The target is an ACT domain-containing protein from the TACK group of archaea.

Target: MARTQIVKVDERGRVLIPLYARNALSIGTGTPLLLVVDQEQKNLVMTPITEKARLATIRVLLQDVPGALAKAAQFVAEHGVDLVMSESRTLSRGRTAEWTAVADFSKTKLAPKKMAELIVKKGIAAKAEAKEMKQ

Starting binder: RRIVVRLRVRVRFPDGSSFLIRASRDEDGNILLRMFNGRNRFRRPFRRVDLPLDKDRGPAFELFEYVRSFIDALARRFGGDPEIDVELD

The predicted pose of the binder on its target:
């Protein structure tokens, strides 16, 4: 049975992560956490990340077809970029979809902005952006 | 809009990387696919599950094939073909 505890958000929007959770996940002072909000499930997830990670967000405008996402994901993976999280969502049925991802560039020399430029240059997508996440 | 099928897919690659994928398809055919690194979130044993391709080609199979193409695109980075565990929601 998983441990559960009710925690309350204070007047400044903070919540205390209970000690047992901090110990179980090796979370200490200064440990960076990736926060992901899932509006459909009405929850959020916090995941510890290493300080050596070089996280960036990638946003790609794809055609709304299954091969487009696979091609974009393959391109990113072939360049040694690790996907930490990924979301693909239809924007206009049968026309466009948006692919957003959080990716770790720590194992590649390729800059996130260069990755985005190559995605467009190679015709994988009409638009692409990438931005390093500030730790 | 109404969701007609949801899948929860657990993936473990040969290098030990693992992911949780949630995918859904609504009544209009719109797809939402969301993937998270599962290394710290996933403790249940993986089992191999094959969907019966020749018996069920409905929305669940179509959504899984969409998810599968995404997973296959990642396989080269993570050491090859993964173990996959699929649940319908």
């Amino acid at each position: 049975m998983a441990r559960t505890q009710i925690v309350k958000v204070d007047e400044r929007g903070r919540v205390l992560i209970p000690l047992y959770a901090r110990n179980a996940l090796s979370i200490g002072t200064g440990t960076p956490l990736l926060l992901v909000v899932d509006q459909e499930q009405k929850n959020l997830v916090m995941t510890p990340i290493t300080e050596k990670a070089r996280l960036a967000t990638i946003r790609v405008l794809l055609q709304d077809v299954p091969g487009a996402l696979a091609k974009a994901a393959q391109f990113v993976a072939e360049h040694g970029v690790d996907l930490v999280m990924s979301e693909s969502r239809t924007l206009s049925r049968g026309r466009t979809a948006e692919w957003t991802a959080v990716a770790d560039f720590s194992k590649t020399k390729l800059a996130p902005k260069k990755m985005a430029e190559l995605i467009v240059k190679k015709g994988i997508a009409a638009k692409a952006e990438a931005k390093e996440m500030k730790q | 809009r109404r969701i007609v099928v949801r899948l929860r897919v657990r993936v473990r690659f040969p290098d030990g990387s693992s992911f949780l994928i949630r995918a859904s398809r609504d009544e209009d055919g719109n797809i939402l696919l969301r993937m998270f690194n599962g290394r710290n979130r996933f403790r249940r044993p993986f089992r191999r599950v094959d969907l019966p391709l020749d018996k069920d080609r409905g929305p669940a199979f179509e959504l899984f094939e969409y998810v599968r193409s995404f997973i296959d695109a990642l396989a080269r980075r993570f050491g090859g073909d993964p173990e996959i565990d699929v649940e319908l929601d």

The structures and the binding calls below all come from computation; nobody has measured any of this at the bench.

The first mutant is Y66->R + A73->S, and it seems to diminish predicted affinity relative to the parent. Both positions are on the binder's helix. In the parent, Y66 rests against the target's P66 and L69, while A73 nestles against the target's A70 and Q74. The model finds no dependable placement for either new side chain. One possible reason is that both changes put polar groups where nonpolar contacts were. The parent stays as it was.

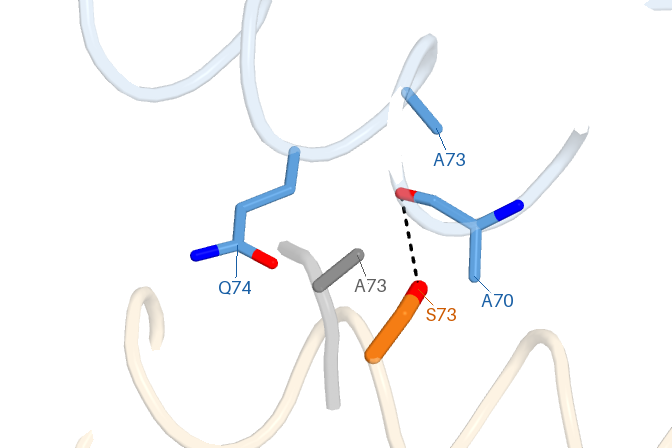
Close-up of A73->S, with the old side chain in gray, the new one in orange and the target's A70, A73 and Q74 in blue. Each close-up shows one of several predicted models, with close polar atoms joined by dashes; the description keeps to bonds found in a majority of the models.

Next, N37->P + A73->R on the binder: predicted binding down vs. the parent. N37 sits in the binder's third strand, where its backbone hydrogen bonds with the backbone of the target's V84. A73 is the small helix residue beside A70 and Q74. Neither replacement is placed reliably. Proline can't hydrogen bond through its backbone nitrogen, and arginine is far bulkier than alanine, so either change could plausibly hurt. The parent is kept.

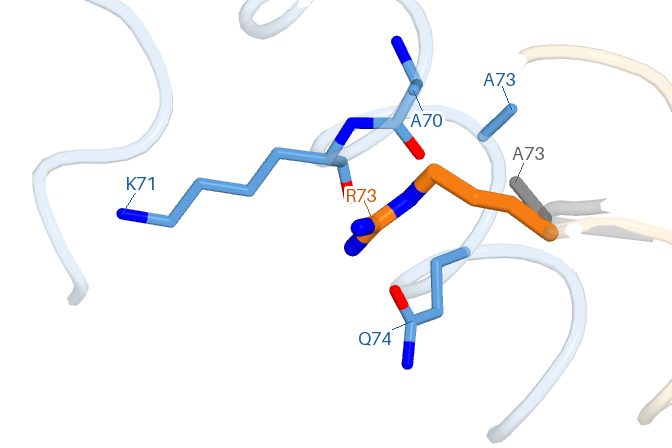
Close-up of A73->R, laid onto the earlier design's pose, with the target's A70, K71, A73 and Q74.

R22->Q + L32->D against this target: probable impairment, according to the model. In the parent, R22 on strand 2 forms a salt bridge with the target's D38, and L32 on strand 3 lies against E87 and R89. Glutamine has no charge to pair with D38, and aspartate brings a negative charge close to E87, which may be why the mutant loses its confident pose. The two effects can't be separated here. The parent remains.

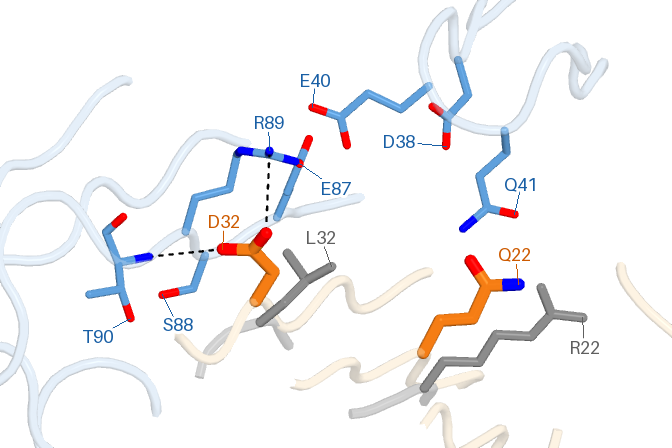
Close-up of L32->D and R22->Q, with the target's D38, E40, Q41, E87, S88, R89 and T90.

For R34->E + A73->S, the predicted change in binding is a decrease. R34, on strand 3, makes salt bridges with the target's D38 and E87, though it also sits near the like-charged R89. Glutamate reverses the charge, so it would probably repel the two acids that arginine pairs with. A73->S comes along again, and neither residue has a trustworthy position in the mutant. The parent carries on unchanged.

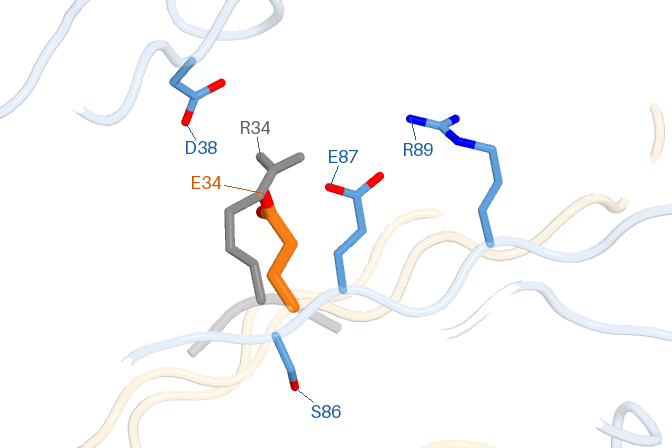
Close-up of R34->E, with the target's D38, S86, E87 and R89.

I31->V + L33->I seems to enhance predicted affinity, so both changes are carried forward. These strand 3 residues keep what they had: position 31 hydrogen bonds through its backbone with T90, and position 33 pairs backbone to backbone with S88. Elsewhere, R22 now touches the target's Q41 and Y66 touches V65. Valine and isoleucine are branched next to the backbone and suit strands well, which may help, but the contacts don't say which change matters more.

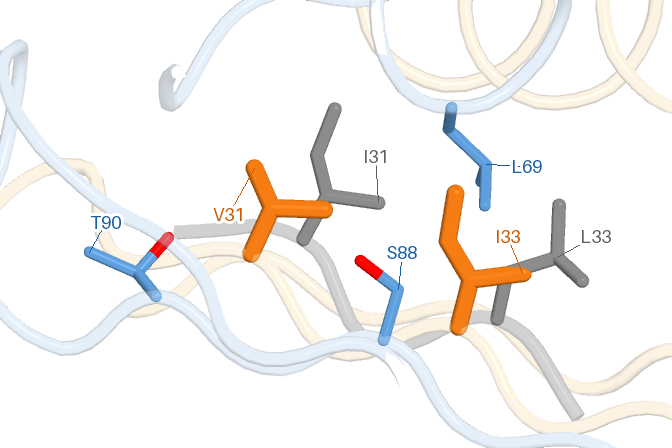
Close-up of L33->I and I31->V, with the target's L69, S88 and T90.

On that new parent, R6->N + R34->Y on the binder: predicted binding far down vs. the parent. R6, on strand 1, gives up a salt bridge with the target's E40, and asparagine finds no steady partner. R34 gives up its salt bridges with D38 and E87, and the tyrosine lies against M85 instead. Y66 picks up a hydrogen bond to the backbone of D64. The likely problem is lost charge pairing with an acidic patch, though the pair doesn't show which arginine counts more. The parent stays.

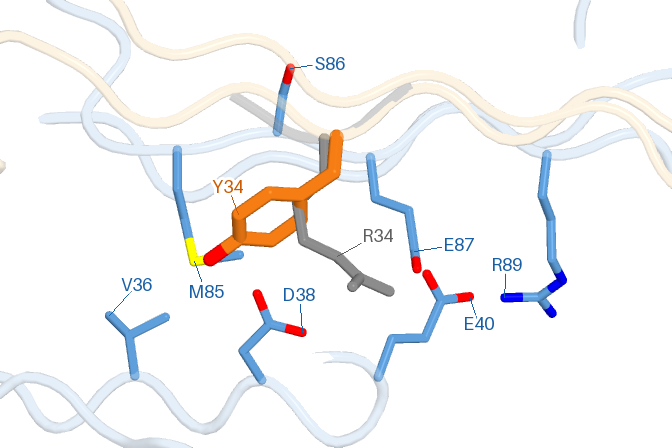
Close-up of R34->Y, with the target's V36, D38, E40, M85, S86, E87 and R89.

M35->I + A73->V against this target: probable impairment, as modelled. M35 is on strand 3, where its side chain reaches the target's L83 and M85. Isoleucine keeps the backbone pairing with S86 but loses both side-chain contacts, perhaps because it is shorter. V73 still touches A70 and Q74, so the contacts show no obvious fault there, though they don't clear it either. The parent is retained.

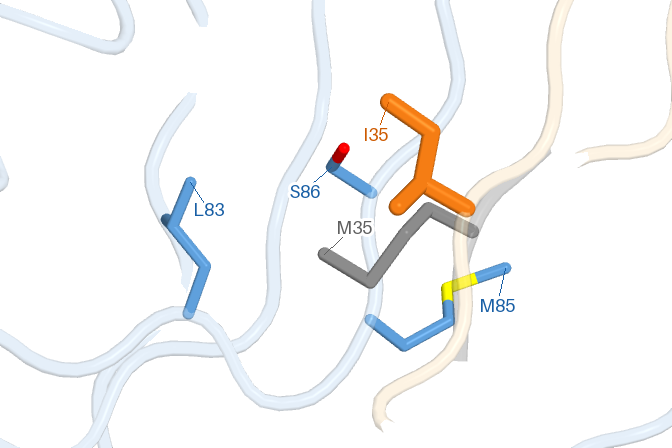
Close-up of M35->I, with the target's L83, M85 and S86.

For Y66->R + S69->L, the predicted change in binding is a large increase, and both changes join the parent. R66 still touches the target's V65 and P66, and adds a salt bridge with D64 plus a hydrogen bond to D64's backbone. At position 69, one helix turn along, serine made only slight contact with P66 and A70, whereas leucine sits firmly against P66. M35 also gains contact with S86. A new charge pair and more nonpolar contact could both contribute, and nothing here separates them.

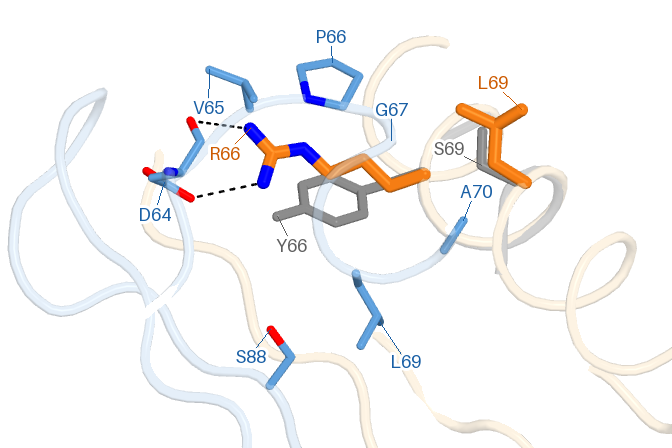
Close-up of Y66->R and S69->L, with the target's D64, V65, P66, G67, L69, A70 and S88.

I33->V + L69->E seems to diminish predicted affinity, and by a lot. V33 keeps the parent's contacts, touching the target's L69 and pairing with the backbone of S88. The binder's own L69 is where things visibly change: glutamate trades the contact with P66 for a hydrogen bond to the backbone of G67. R66 also loses its D64 backbone bond and its V65 contact, and M35 loses S86. A charged group replacing a nonpolar one is the likelier culprit, but that isn't isolated. The parent stands.

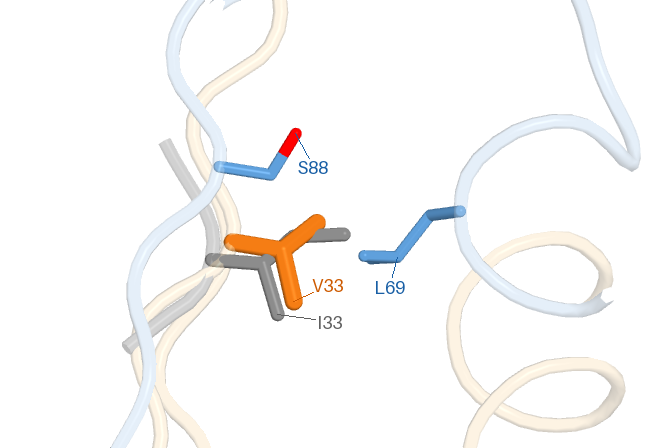
Close-up of I33->V, with the target's L69 and S88.

L32->P + R76->P on the binder: predicted binding far down vs. the parent. L32 is in strand 3 against E87 and R89, and R76 is on the helix, touching and hydrogen bonding to the target's Q74. Neither proline gets a reliable pose. Proline fits poorly inside strands and helices, so the binder's own fold may suffer as well as the contacts. The parent is unchanged.

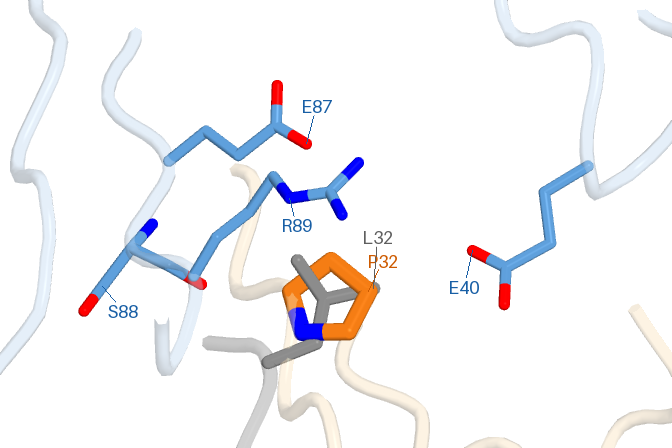
Close-up of L32->P, with the target's E40, E87, S88 and R89.

R25->V + G29->A against this target: probable wash, by prediction. R25 on strand 2 sits near the target's R93, a like-charge pairing, and valine removes it without finding a steady contact of its own. G29, at the start of strand 3, had only slight contact with T90 and R93, and alanine now rests on R93. Relieving the repulsion apparently buys little, perhaps because these contacts are weak to begin with. The changes aren't kept.

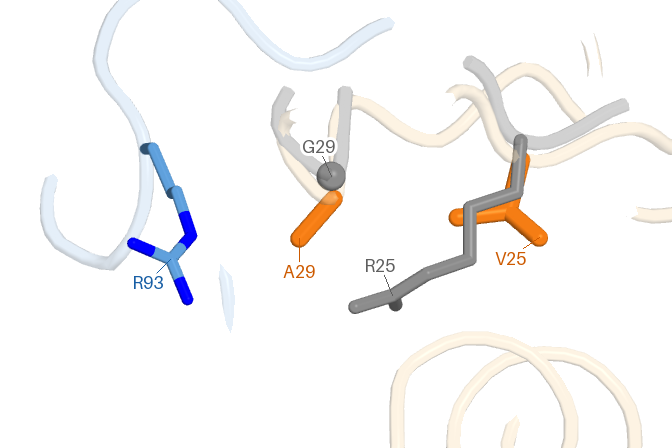
Close-up of G29->A and R25->V, with the target's R93.

For R76->Y + R77->L, the predicted change in binding is a decrease. Y76 loses the hydrogen bond to the target's Q74 but still touches it, and reaches E78 too. L77 keeps its contact with A77 but can't form the salt bridge R77 makes with D82. It also escapes the nearby like-charged K107, which evidently doesn't make up the difference. The lost charge pair is a reasonable suspect, with Y76 not ruled out. The parent continues.

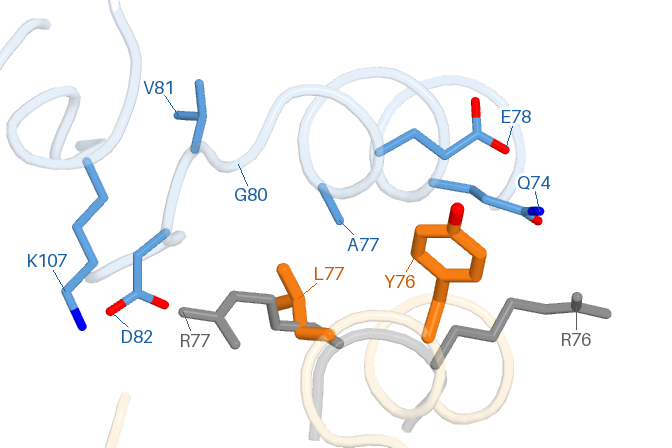
Close-up of R77->L and R76->Y, with the target's Q74, A77, E78, G80, V81, D82 and K107.

R66->K + L74->V seems to diminish predicted affinity. Lysine keeps the positive charge, yet it makes only slight contact with D64, and the touches on V65 and P66 go. L74, further along the helix, grazed the target's L83, and valine does little more, adding a light touch on A73. F70 gains L83, while I33 loses the target's L69. Positive charge alone doesn't seem to be enough at position 66. The parent is kept.

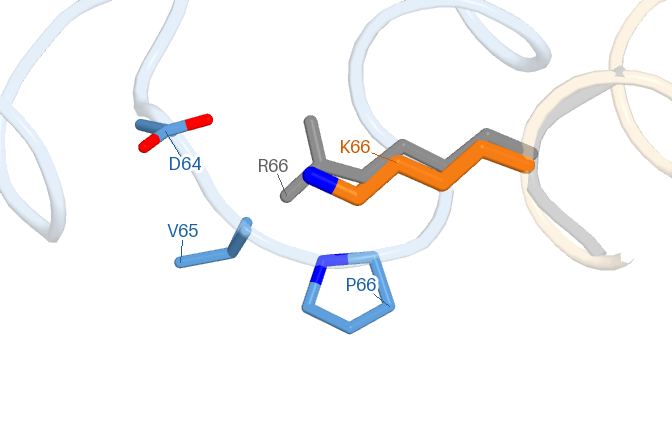
Close-up of R66->K, with the target's D64, V65 and P66.

R22->A + F70->N on the binder: predicted binding far down vs. the parent. Alanine can't make R22's salt bridge with D38. F70, on the helix, lies against the target's L69 and A73, and asparagine is a smaller, polar stand-in for that aromatic ring. Neither new residue is confidently placed, so this could be lost charge pairing, lost nonpolar contact or both. The parent stays.

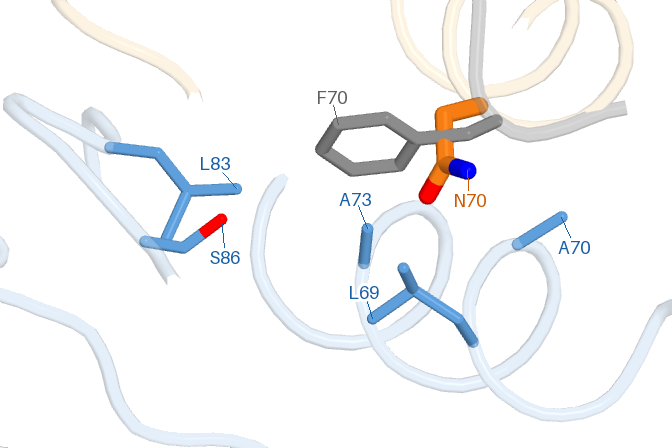
Close-up of F70->N, with the target's L69, A70, A73, L83 and S86.

I33->G + R43->I against this target: probable impairment, and a large one in the model. G33 still pairs with the backbone of S88 but has no side chain to touch the target's L69. Position 43, in a loop, has no steady target contact before or after, which points suspicion at the glycine without proving it. Glycine also makes strands more flexible, and N37 loses its contacts with L83 and V84. The parent remains.

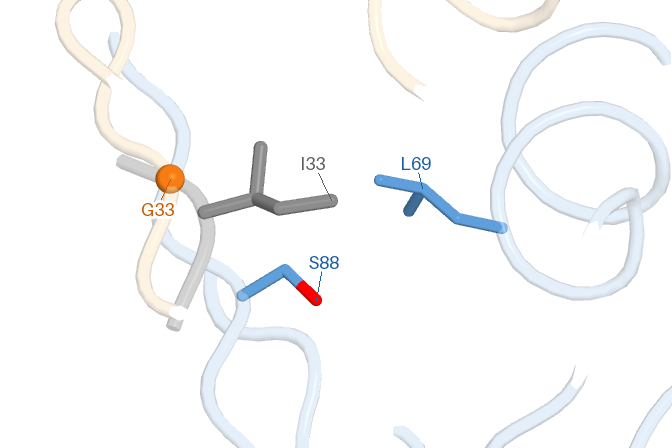
Close-up of I33->G, with the target's L69 and S88.

For R66->Y + F70->I, the predicted change in binding is none to speak of. Tyrosine gives up the salt bridge and backbone hydrogen bond to D64, but touches V65, P66 and L69 on the target. I70 keeps L69 and loses A73, and M35 loses S86. Nonpolar contact at position 66 may offset the missing charge pair. With no gain, the parent is kept.

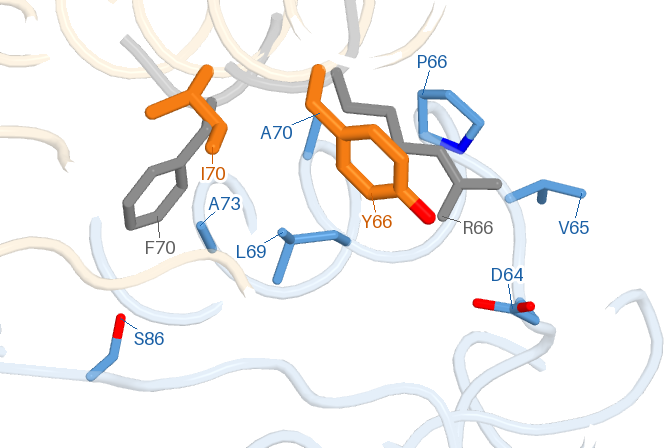
Close-up of R66->Y and F70->I, with the target's D64, V65, P66, L69, A70, A73 and S86.

R66->K + F70->I seems to diminish predicted affinity, and heavily. It differs from the previous mutant only at position 66, so alongside I70, lysine is predicted to be much worse than tyrosine. Neither residue has a confident pose, so the contacts can't explain the gap. Lysine's long, flexible chain may simply be a poor substitute for a side chain that settles on the surface. The parent stays.

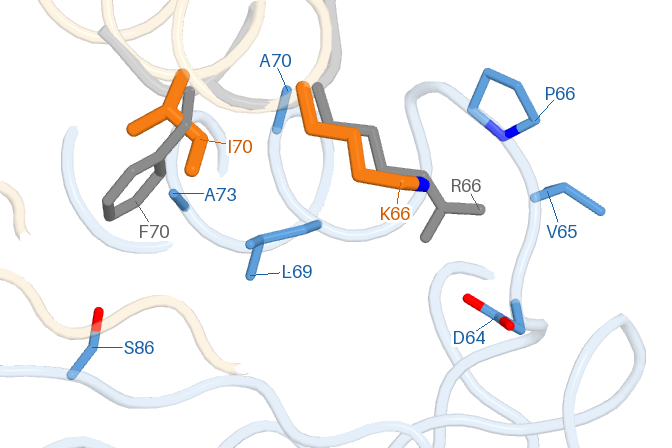
Close-up of F70->I and R66->K, with the target's D64, V65, P66, L69, A70, A73 and S86.

R66->E + F78->Y on the binder: predicted binding up vs. the parent, so both changes are carried forward. E66 drops every steady contact, including the salt bridge with D64. Near the helix's end, F78 had no steady contact, but Y78 touches the target's D82 and hydrogen bonds to it. R76 now forms a salt bridge with E78, R77 bonds to the backbone of G80, and F70 reaches L83. The new polar contacts around D82 may outweigh what position 66 gives up, though the two changes aren't tested apart.

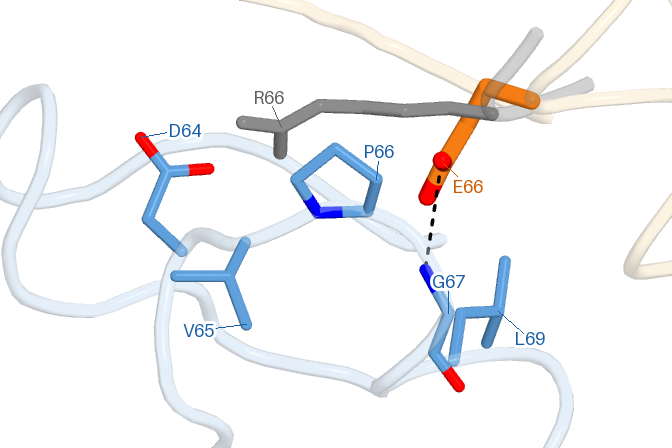
Close-up of R66->E, with the target's D64, V65, P66, G67 and L69.

G29->R + L74->K against this target: probable impairment, again a large one by prediction. K74 actually gains a salt bridge with D82 and a hydrogen bond to the backbone of L83, while R29 only grazes D64 and T90. Meanwhile M35 loses S86, A73 loses A70 and R77 loses A77. The new charge pair may come at the cost of the close nonpolar fit, but the contacts don't settle it. The parent stays.

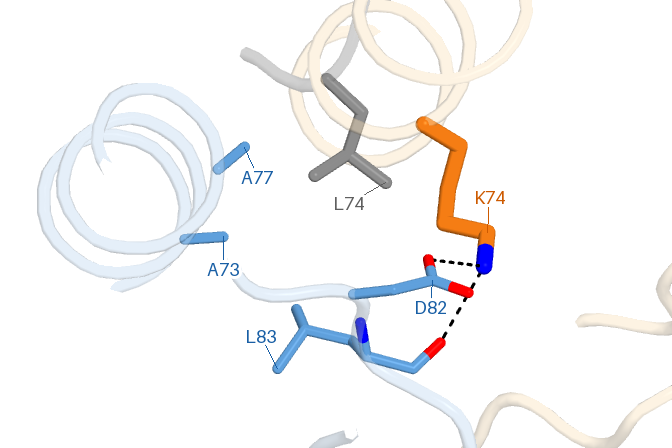
Close-up of L74->K, with the target's A73, A77, D82 and L83.

That leaves the R66->E + F78->Y mutant as the best design overall, predicted to bind far better than the start. It carries V31, I33, E66, L69 and Y78.

Final binder: RRIVVRLRVRVRFPDGSSFLIRASRDEDGNVLIRMFNGRNRFRRPFRRVDLPLDKDRGPAFELFEEVRLFIDALARRYGGDPEIDVELD

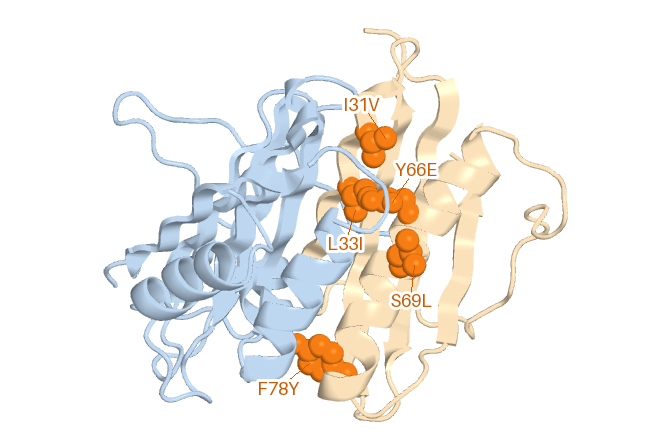
The whole final complex, with the target in pale blue, the binder in pale orange and the side chains that differ from the start as orange spheres.

So what does this target want from a binder? The predictions favor a strand running along the target's V84 to T90, with a helix over its L69 to D82 region.

On the strand, positions 31, 33, 35 and 37 pair through their backbones. Valine at 31 and isoleucine at 33 look good together, and glycine at 33 looks risky. Keep methionine at 35 for its reach, and arginine at 34 to face D38 and E87. Leucine suits 32. The mutants that changed 34 or 32 all scored worse, though always with a second change alongside.

On the helix, the predictions favor leucine at 69, an aromatic at 70 (isoleucine is tolerated beside Y66), and a small alanine at 73, where serine, arginine and valine all appear only in losing pairs. Arginine at 77 can pair with D82, and tyrosine at 78 can hydrogen bond to it. Position 66 is permissive but not indifferent: arginine, tyrosine and glutamate all appear in mutants that hold up, while lysine does poorly both times.

Avoid proline within the strand or helix, acids at 32, 34 and 69, and extra charge at 74, even when it finds a partner. Most of these changes were tested in pairs, so treat the single-residue lessons as leads to test one at a time.